The site on this bacterial resolvase domain asks a binder to handle two kinds of chemistry at once. A helix presents mostly small, nonpolar side chains with little to grip, while the strand beside it offers backbone hydrogen bonds among charged and polar groups.

Target sequence: MARIGYARVSSVGQSLGTQIAKLAACDKIYQETQSGTTAKRPQLAACLEYLREGDTLVVTRLDRLARSTYHLCQIAAELTRKQVDLHVLDQQINTHDATGRLVFHMLGAIAQFETELRAERQMDGIRLGSRLWET

The starting binder is a 121-residue nanobody: QVQLVESGGGLVQAGGSLRLSCAASGFIFSTAYFHWYRQAPGKEREWVAAIDTGGGGTHYADSVKGRFTISRDNAKNTVYLQMNSLKPEDTAVYYCNVAALEDDGTYDIYWGQGTQVTVSA

This is the structural model for those sequences.
Amino acid sequence: MARIGYARVSSVGQSLGTQIAKLAACDKIYQETQSGTTAKRPQLAACLEYLREGDTLVVTRLDRLARSTYHLCQIAAELTRKQVDLHVLDQQINTHDATGRLVFHMLGAIAQFETELRAERQMDGIRLGSRLWET
Amino acid sequence: QVQLVESGGGLVQAGGSLRLSCAASGFIFSTAYFHWYRQAPGKEREWVAAIDTGGGGTHYADSVKGRFTISRDNAKNTVYLQMNSLKPEDTAVYYCNVAALEDDGTYDIYWGQGTQVTVSA
Repeated sequence: MARIGYARVSSVGQSLGTQIAKLAACDKIYQETQSGTTAKRPQLAACLEYLREGDTLVVTRLDRLARSTYHLCQIAAELTRKQVDLHVLDQQINTHDATGRLVFHMLGAIAQFETELRAERQMDGIRLGSRLWET
Repeated sequence: QVQLVESGGGLVQAGGSLRLSCAASGFIFSTAYFHWYRQAPGKEREWVAAIDTGGGGTHYADSVKGRFTISRDNAKNTVYLQMNSLKPEDTAVYYCNVAALEDDGTYDIYWGQGTQVTVSA
């Protein structure tokens, strides 16, 4: 059962070193420097592929893992499907305990509900003040 | 083979100073991040200090800020922890920890054996 860290910064610098330090108790750390010119996250994809049942994904904060609630819930669904735990160090979220699992499942339920509401509004032709259907 | 060898631990009276050293080999020193951790009897291991690859980025736990200084000497492949104004609560085994950059862009984590620091009242 491995603890696998994931770190992300927008530029090379002090923020990566701080995240690495907090994740240094992990067995391995995947890291990305995400520039303003690309939104792709190949190291996150490699990290998720590397994770096996019973492993724990460790991040310092949720915003290192996901840019939006929707994206967070997609990752949560994948981790749940793979039976991989999540530990968010600075936000005290740990799915090894029942409270952490409840919080994580609630995030998934909220995202599914929002997805269903978007589908209903599109079917009815209702306008909600936003034209950006993909956001 | 990756090796981290700590030294410089010992017994010191409160208010005293010690300098720990971590001699490193088996990986590219200049691209590695180094950390000091400590573990007191009956407690979980805790992070103490971190130093970035260039040596300019240093970070400290609140409990040691202003008293401890981490540094690195790339020519000697050695990391240091200067510990001043030592308190009895600093008593612990101190571990050197490295995040060593691999060819695939990930960091592998290695630990030293630890060195005992005991601070008497």

All structures here are modeled, and every effect on binding is a prediction drawn from them, not a measurement. Numbering runs sequentially along each chain and follows no antibody scheme.

At the start, the binder's Tyr33, His35, Tyr37, Trp47 and Asn97 cover the target helix from Gly17 to Ala24. Binder residues 105 to 109, in the CDR3 loop, follow the target strand from Lys28 to Gln31. Each design makes replacements in the baseline, the best binder so far, and is compared with it.

## Design 1: Tyr107→Arg + Asp108→Lys

In CDR3, Tyr107 rests against target Ile20 and Gln31 and pairs its backbone with Ile29, while the binder's Asp108 forms a salt bridge with target Lys28. Engineered into the starting nanobody, the two replacements tighten predicted binding, and this becomes the baseline.

Arg107 keeps the backbone pairing and hydrogen-bonds to target Gln31, but leaves Ile20. Lys108 only grazes target Asp27, and the binder's Asp104 takes over the salt bridge. Gly105 and Thr106 lose their hydrogen bonds to the target, and Ile109 loses contact with target Asp27. The new polar contacts may outweigh these losses, though neither replacement can be credited alone.

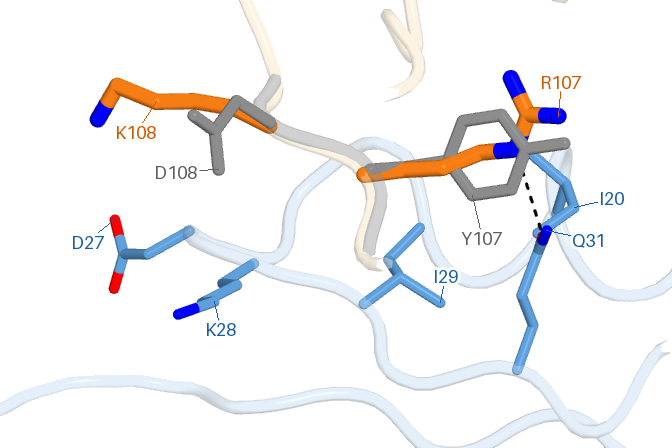
Tyr107→Arg + Asp108→Lys, with old side chains gray, new ones orange, and target Ile20, Asp27, Lys28, Ile29 and Gln31 blue. These views use one predicted model apiece and draw its polar contacts as dashes; the text follows the consensus of the predictions, so the two can differ.

## Design 2: Tyr33→Trp + Ile109→Trp

Tyr33 in CDR1 covers target Gly17 and Ile20, and Ile109 in CDR3 sits against target Ala24 and Ile29. In silico, the variant's affinity falls far below the baseline's. The model finds no reliable placement, so new contacts cannot be read. Two indole rings may be too bulky where helix and strand meet.

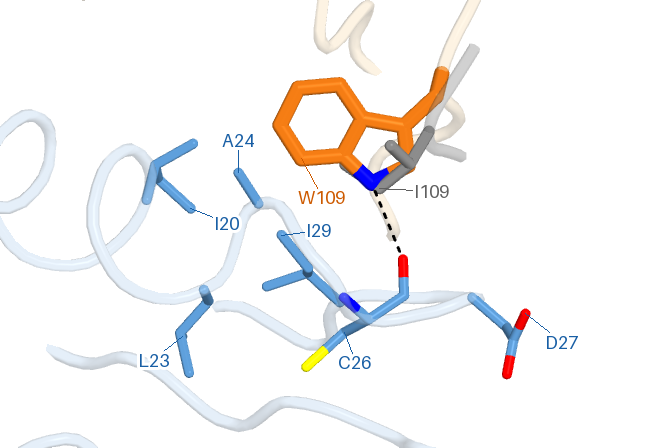
Ile109→Trp near target Ile20, Ala24 and Ile29.

## Design 3: Tyr33→Ser + Arg107→Trp + Ile109→Thr

Tyr33 and Ile109 supply nonpolar contact with the target helix, and Arg107 bonds to target Ile29 and Gln31. Calculations indicate that the combination strongly disfavors complex formation. No dependable bound structure emerges. Serine and threonine plausibly remove too much hydrophobic surface, although the tryptophan could also contribute.

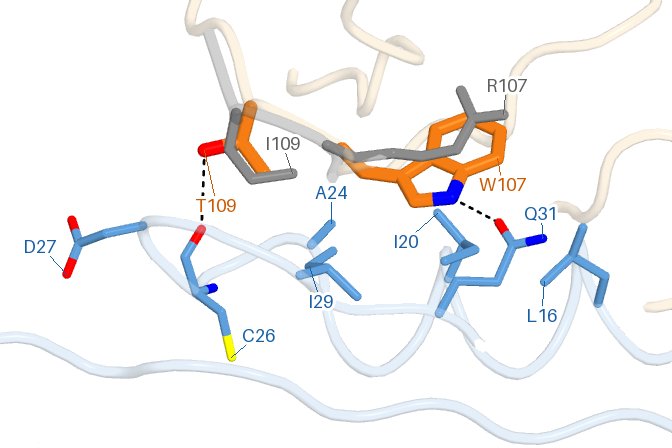
Arg107→Trp + Ile109→Thr beside target Ile20, Ala24, Ile29 and Gln31.

## Design 4: Ala50→Val + Gly105→Val

Ala50 in CDR2 just reaches target Ala21, and Gly105 in CDR3 brushes target Gln31 and Gln43. Built into the baseline, the two valines are predicted to loosen binding greatly. The docking is uncertain, but a branched side chain may crowd the helix at position 50 or restrict the loop at 105.

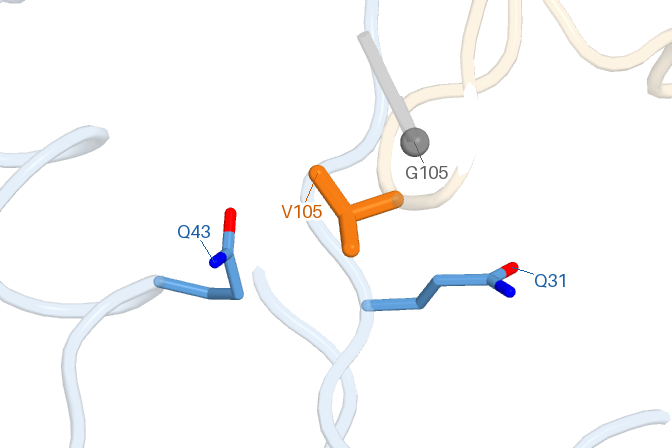
Gly105→Val with target Gln31 and Gln43.

## Design 5: Asn97→Leu + Gly105→Arg

Asn97, at the base of CDR3, hydrogen-bonds to the backbone of target Ala24, while Gly105 makes only glancing contact. The variant's computed affinity declines sharply relative to the baseline, and its position on the target is unresolved. Leucine resembles asparagine in size but has no side-chain hydrogen-bonding group, a likely cost that cannot be separated from the arginine's effect.

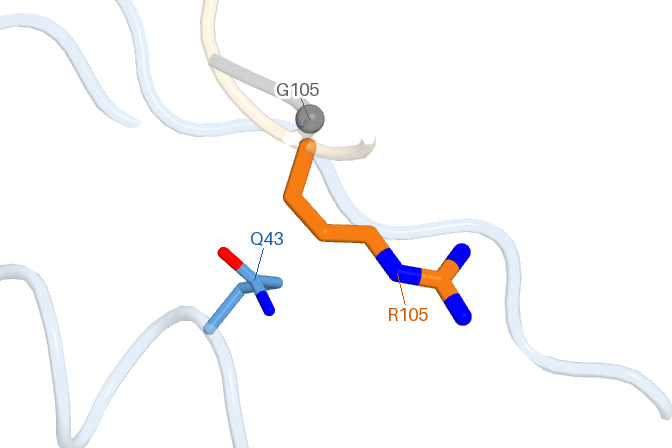
Gly105→Arg next to target Gln43.

## Design 6: Ala50→Pro + Arg107→Ser

Ala50 lies at the edge of target Ala21, and Arg107 leans on and bonds to target Gln31. In terms of binding, the pair presumably makes the modeled nanobody far inferior to the baseline. No trustworthy complex is available to inspect. Proline may distort the binder strand it sits in, and serine is probably too short to replace arginine's contacts.

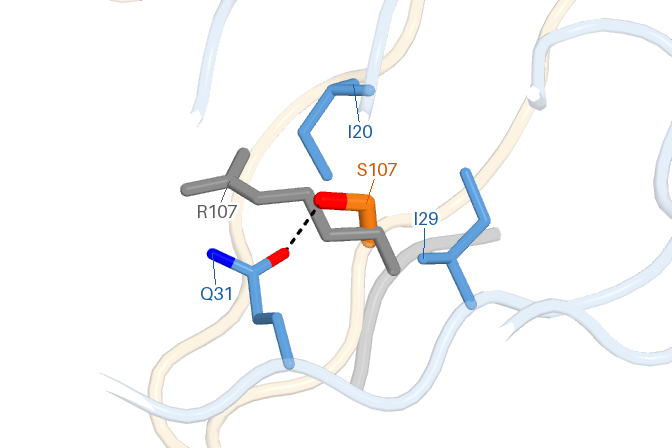
Arg107→Ser facing target Ile20, Ile29 and Gln31.

## Design 7: Tyr33→Phe + Asn97→Gly + Gly105→Asp

Tyr33 lies over target Gly17 and Ile20, Asn97 bonds to target Ala24, and Gly105 skims target Gln31 and Gln43. The calculations weigh heavily against complex formation and settle on no clear arrangement. Phenylalanine removes only a hydroxyl, whereas glycine removes a whole hydrogen-bonding side chain. That makes position 97 a reasonable suspect, though an unproven one.

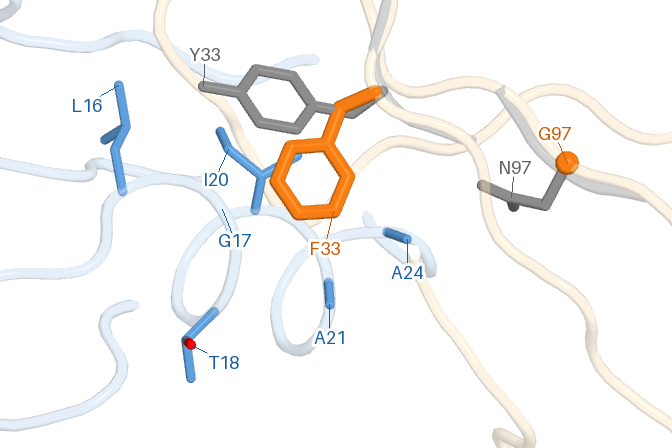
Tyr33→Phe + Asn97→Gly, laid onto the earlier design's pose, near target Gly17, Ile20 and Ala24.

## Design 8: Asn97→Val + Thr106→Trp + Ile109→Leu

Asn97 and Ile109 both meet target Ala24, and Thr106 nestles against target Lys28 and Tyr30. Introduced together, these CDR3 replacements weaken predicted binding severely. With no credible geometry, the cause stays open: valine cannot make asparagine's hydrogen bond, tryptophan adds bulk, and leucine moves a branch point.

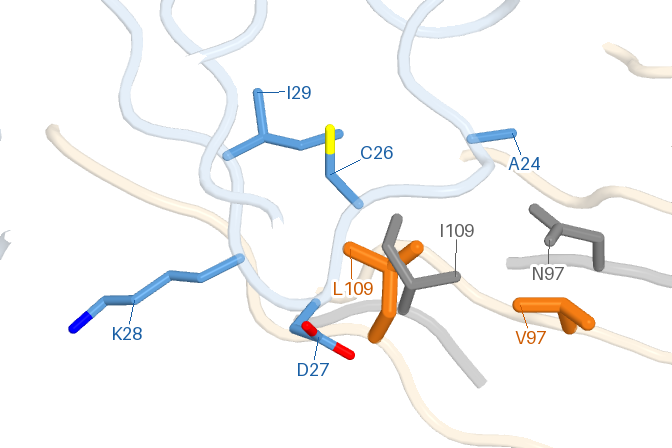
Asn97→Val + Ile109→Leu with target Ala24, Cys26, Asp27 and Ile29.

## Design 9: Arg107→Tyr + Ile109→Phe

Arg107 runs along target Ile29 and Gln31, and Ile109 spans target Ala24 and Ile29. Modeled affinity drops far below the baseline's, leaving no reliable contacts to examine. Tyrosine already fits position 107 in the starting complex, so the rigid ring at 109 seems the likelier problem.

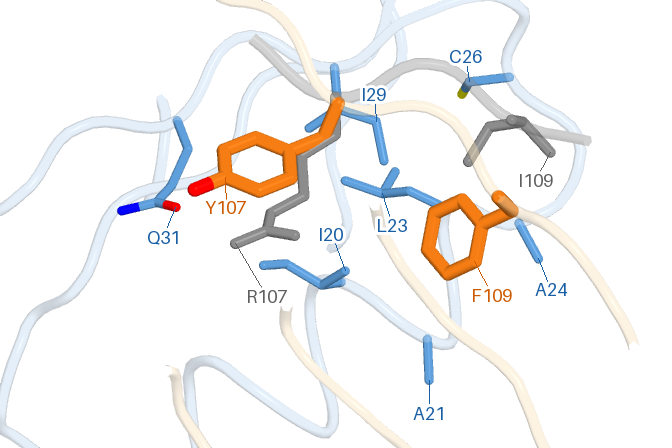
Arg107→Tyr + Ile109→Phe among target Ile20, Ala24, Ile29 and Gln31.

## Design 10: Arg107→Thr + Ile109→Leu

The same two binder residues, which hold target Gln31, Ile29 and Ala24, now receive nonaromatic side chains. Calculations indicate that this strongly disfavors the complex, whose geometry is uncertain. Leucine preserves size and hydrophobicity, so the loss may reflect a need for isoleucine's shape, threonine's short reach, or both.

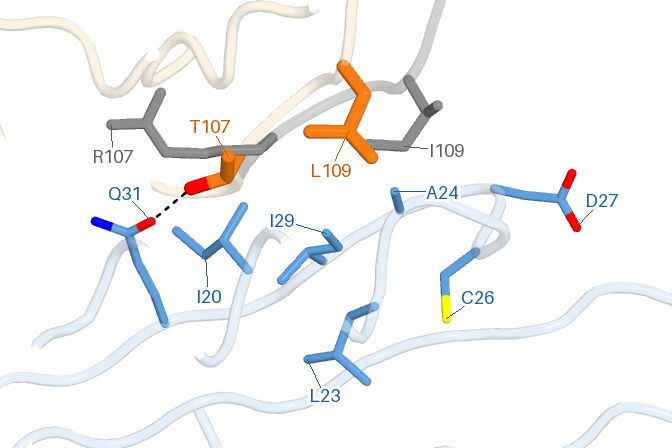
Arg107→Thr + Ile109→Leu alongside target Ala24, Ile29 and Gln31.

## Design 11: Asp104→Asn + Arg107→Ala

Asp104 in CDR3 pairs with the charge of target Lys28, and Arg107 hydrogen-bonds to target Gln31. Placed in the baseline, the replacements are expected to loosen binding greatly. The nanobody cannot be positioned with confidence. Neutralizing one side chain and truncating the other probably weakens two holds on the strand at once.

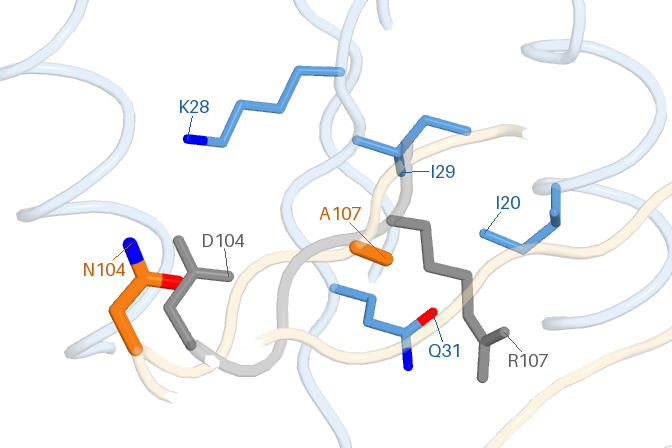
Asp104→Asn + Arg107→Ala near target Lys28, Ile29 and Gln31.

## Design 12: Tyr33→Glu + Ile109→Phe

Tyr33 covers target Gly17 and Ile20, and Ile109 covers target Ala24 and Ile29. In silico, affinity declines steeply, and no convincing complex forms. Glutamate would put a charge against a nonpolar patch, while Phe109 recurs from design 9. Either could account for the loss.

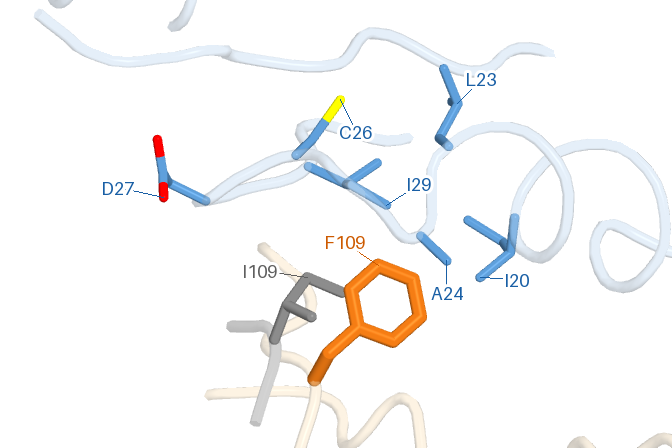
Ile109→Phe beside target Ile20, Ala24, Cys26 and Ile29.

## Design 13: Gly105→Asp + Thr106→Val

Gly105 lightly contacts target Gln31 and Gln43, and Thr106 rests on target Lys28 and Tyr30. For predicted binding, the pair leaves the nanobody on par with the baseline, so design 1 stays in place.

Asp105 pairs its backbone with target Gln31, presses against Gln31 and Gln43, and hydrogen-bonds to target Thr33. Val106 keeps threonine's packing, and Ile109 gains packing and a backbone bond with target Asp27. However, Asp104 loses its salt bridge and Tyr37 its hydrogen bond to target Ala21, so gains and losses seem to cancel. Tolerance of Asp105 here suggests that design 7 suffers mainly from its other replacements.

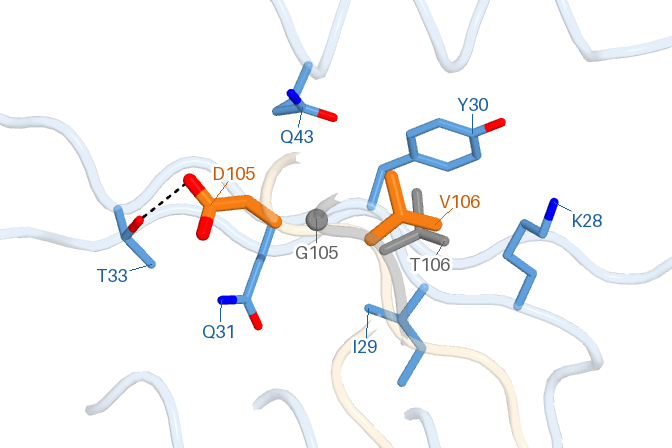
Gly105→Asp + Thr106→Val with target Lys28, Tyr30, Gln31, Thr33 and Gln43.

## Design 14: Asn97→Ser + Asp104→Gly

Asn97 bonds to the backbone of target Ala24, and Asp104 bridges to target Lys28. The variant's computed affinity is far lower than the baseline's, with no well-defined binding mode. Glycine cannot form the salt bridge, and serine may not reach the helix. Design 13 loses the same bridge at no net cost, but it has new contacts to compensate.

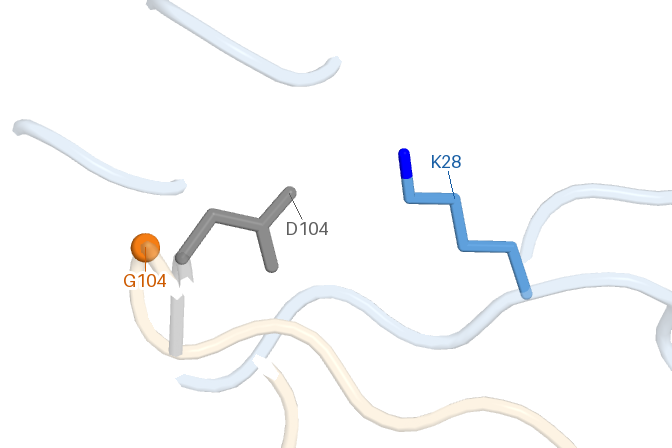
Asp104→Gly opposite target Lys28.

## Design 15: Gly57→Thr + Glu102→Gln + Arg107→Tyr

Gly57 in CDR2 and Glu102 in CDR3 have no lasting contact with the target, while Arg107 bonds to target Ile29 and Gln31. Calculations indicate that the trio favors complex formation, and all three replacements enter the baseline.

The restored Tyr107 keeps the backbone pairing with target Ile29 and lies against both Ile20 and Gln31, linking helix to strand. The binder's Gly105 regains its backbone hydrogen bond to target Gln31. Thr57 and Gln102 still make no consistent contact. The ring offers the most visible explanation, but the other two could act through loop shape or charge. The result also strengthens the case against Phe109 in design 9.

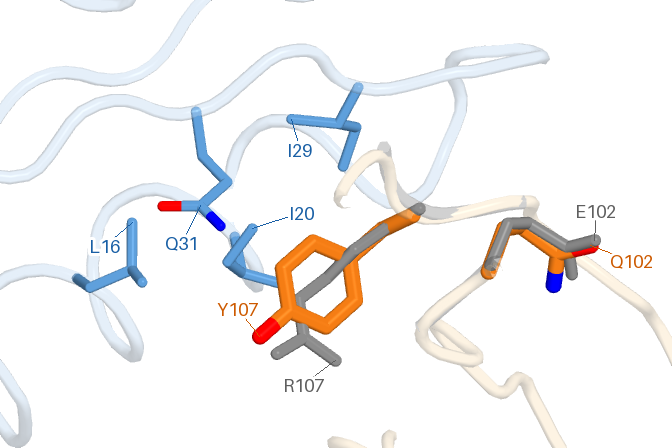
Glu102→Gln + Arg107→Tyr, shown with target Leu16, Ile20, Ile29 and Gln31.

## Design 16: Ile28→Thr + Phe34→Met

The binder's Ile28 and Phe34 belong to CDR1, and neither steadily touches the target. Engineered into the baseline, the pair tightens predicted binding and is carried forward. The new residues also stay off the target, so contacts do not explain the gain. An indirect effect on how CDR1 presents Tyr33 and His35 is possible.

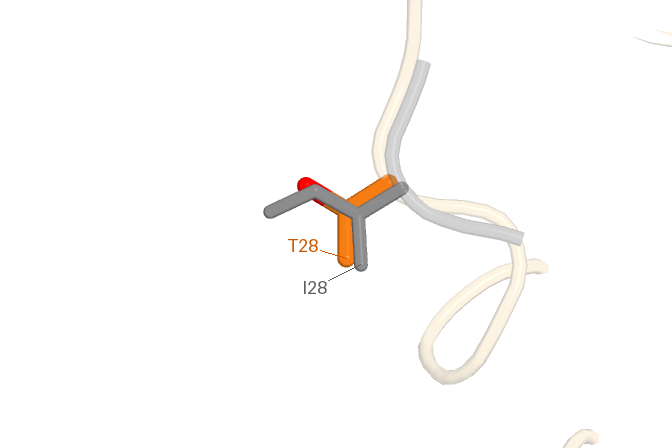
Ile28→Thr in the binder, with no target residue close enough to draw.

## Design 17: Gly54→Ser + Lys108→Asp

Gly54 in CDR2 has no regular partner on the target, and Lys108 only grazes target Asp27. In silico, the variant's affinity is on par with the baseline's, and neither replacement is kept. Ser54 finds no partner either. Asp108 recovers its salt bridge to target Lys28, and the binder's Thr106 hydrogen-bonds to the same lysine. These bonds may do little more than replace interactions with water.

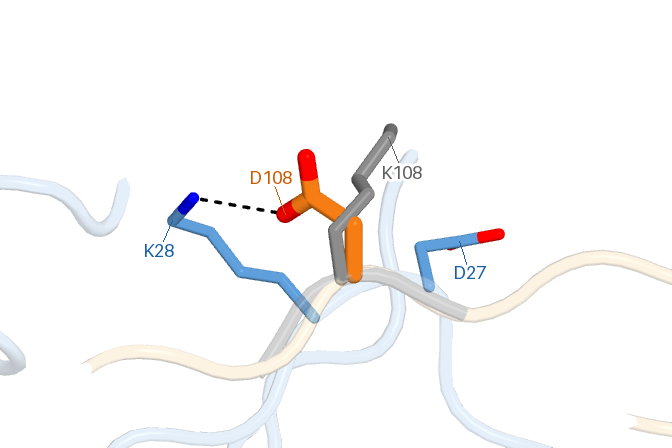
Lys108→Asp near target Asp27 and Lys28.

## The final design and what the target wants

The best overall is design 16: QVQLVESGGGLVQAGGSLRLSCAASGFTFSTAYMHWYRQAPGKEREWVAAIDTGGGTTHYADSVKGRFTISRDNAKNTVYLQMNSLKPEDTAVYYCNVAALQDDGTYKIYWGQGTQVTVSA

It carries Ile28→Thr + Phe34→Met + Gly57→Thr + Glu102→Gln + Asp108→Lys, with position 107 back to tyrosine. Its predicted binding is far better than the starting nanobody's, and confidence in the modeled interface is moderate.

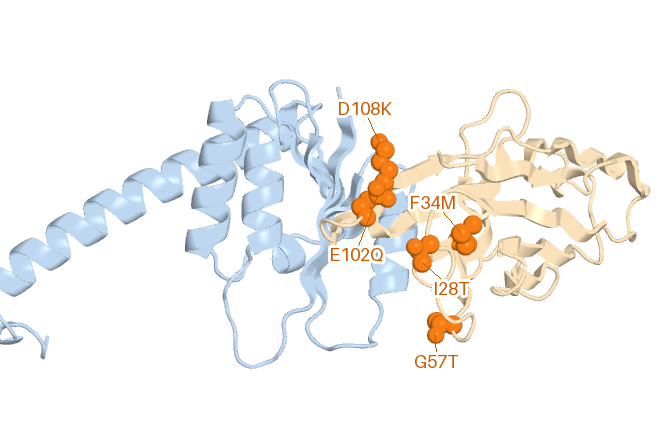
The final complex, with the target pale blue, the binder pale orange, and side chains that differ from the start as orange spheres.

On the helix, the predictions favor flat rings against small or nonpolar residues: Tyr33 on target Gly17 and Ile20, His35 on target Ala21 and Ala24, and Tyr37 on target Ala24. Polar side chains complete this face, with His59 bonding to target Thr18 and Asn97 to the backbone of target Ala24.

Along the strand, they favor a CDR3 backbone that bonds through Gly105, Tyr107 and Ile109 to target Gln31, Ile29 and Asp27, respectively. Position 107 suits tyrosine or arginine, and 109 suits isoleucine where helix meets strand. A small branched residue at 106 covers target Lys28 and Tyr30. Asp104 answers that lysine's charge, and the design adding a second acid at 108 shows no predicted gain.

The predictions argue against replacing Tyr33, Asn97 or Ile109, enlarging Ala50, removing the acid at 104, or putting a small residue at 107. Every design that does so fares far worse, though always with other replacements present, so individual blame remains an inference. What they favor is keeping this core intact while varying residues at and beyond its edge.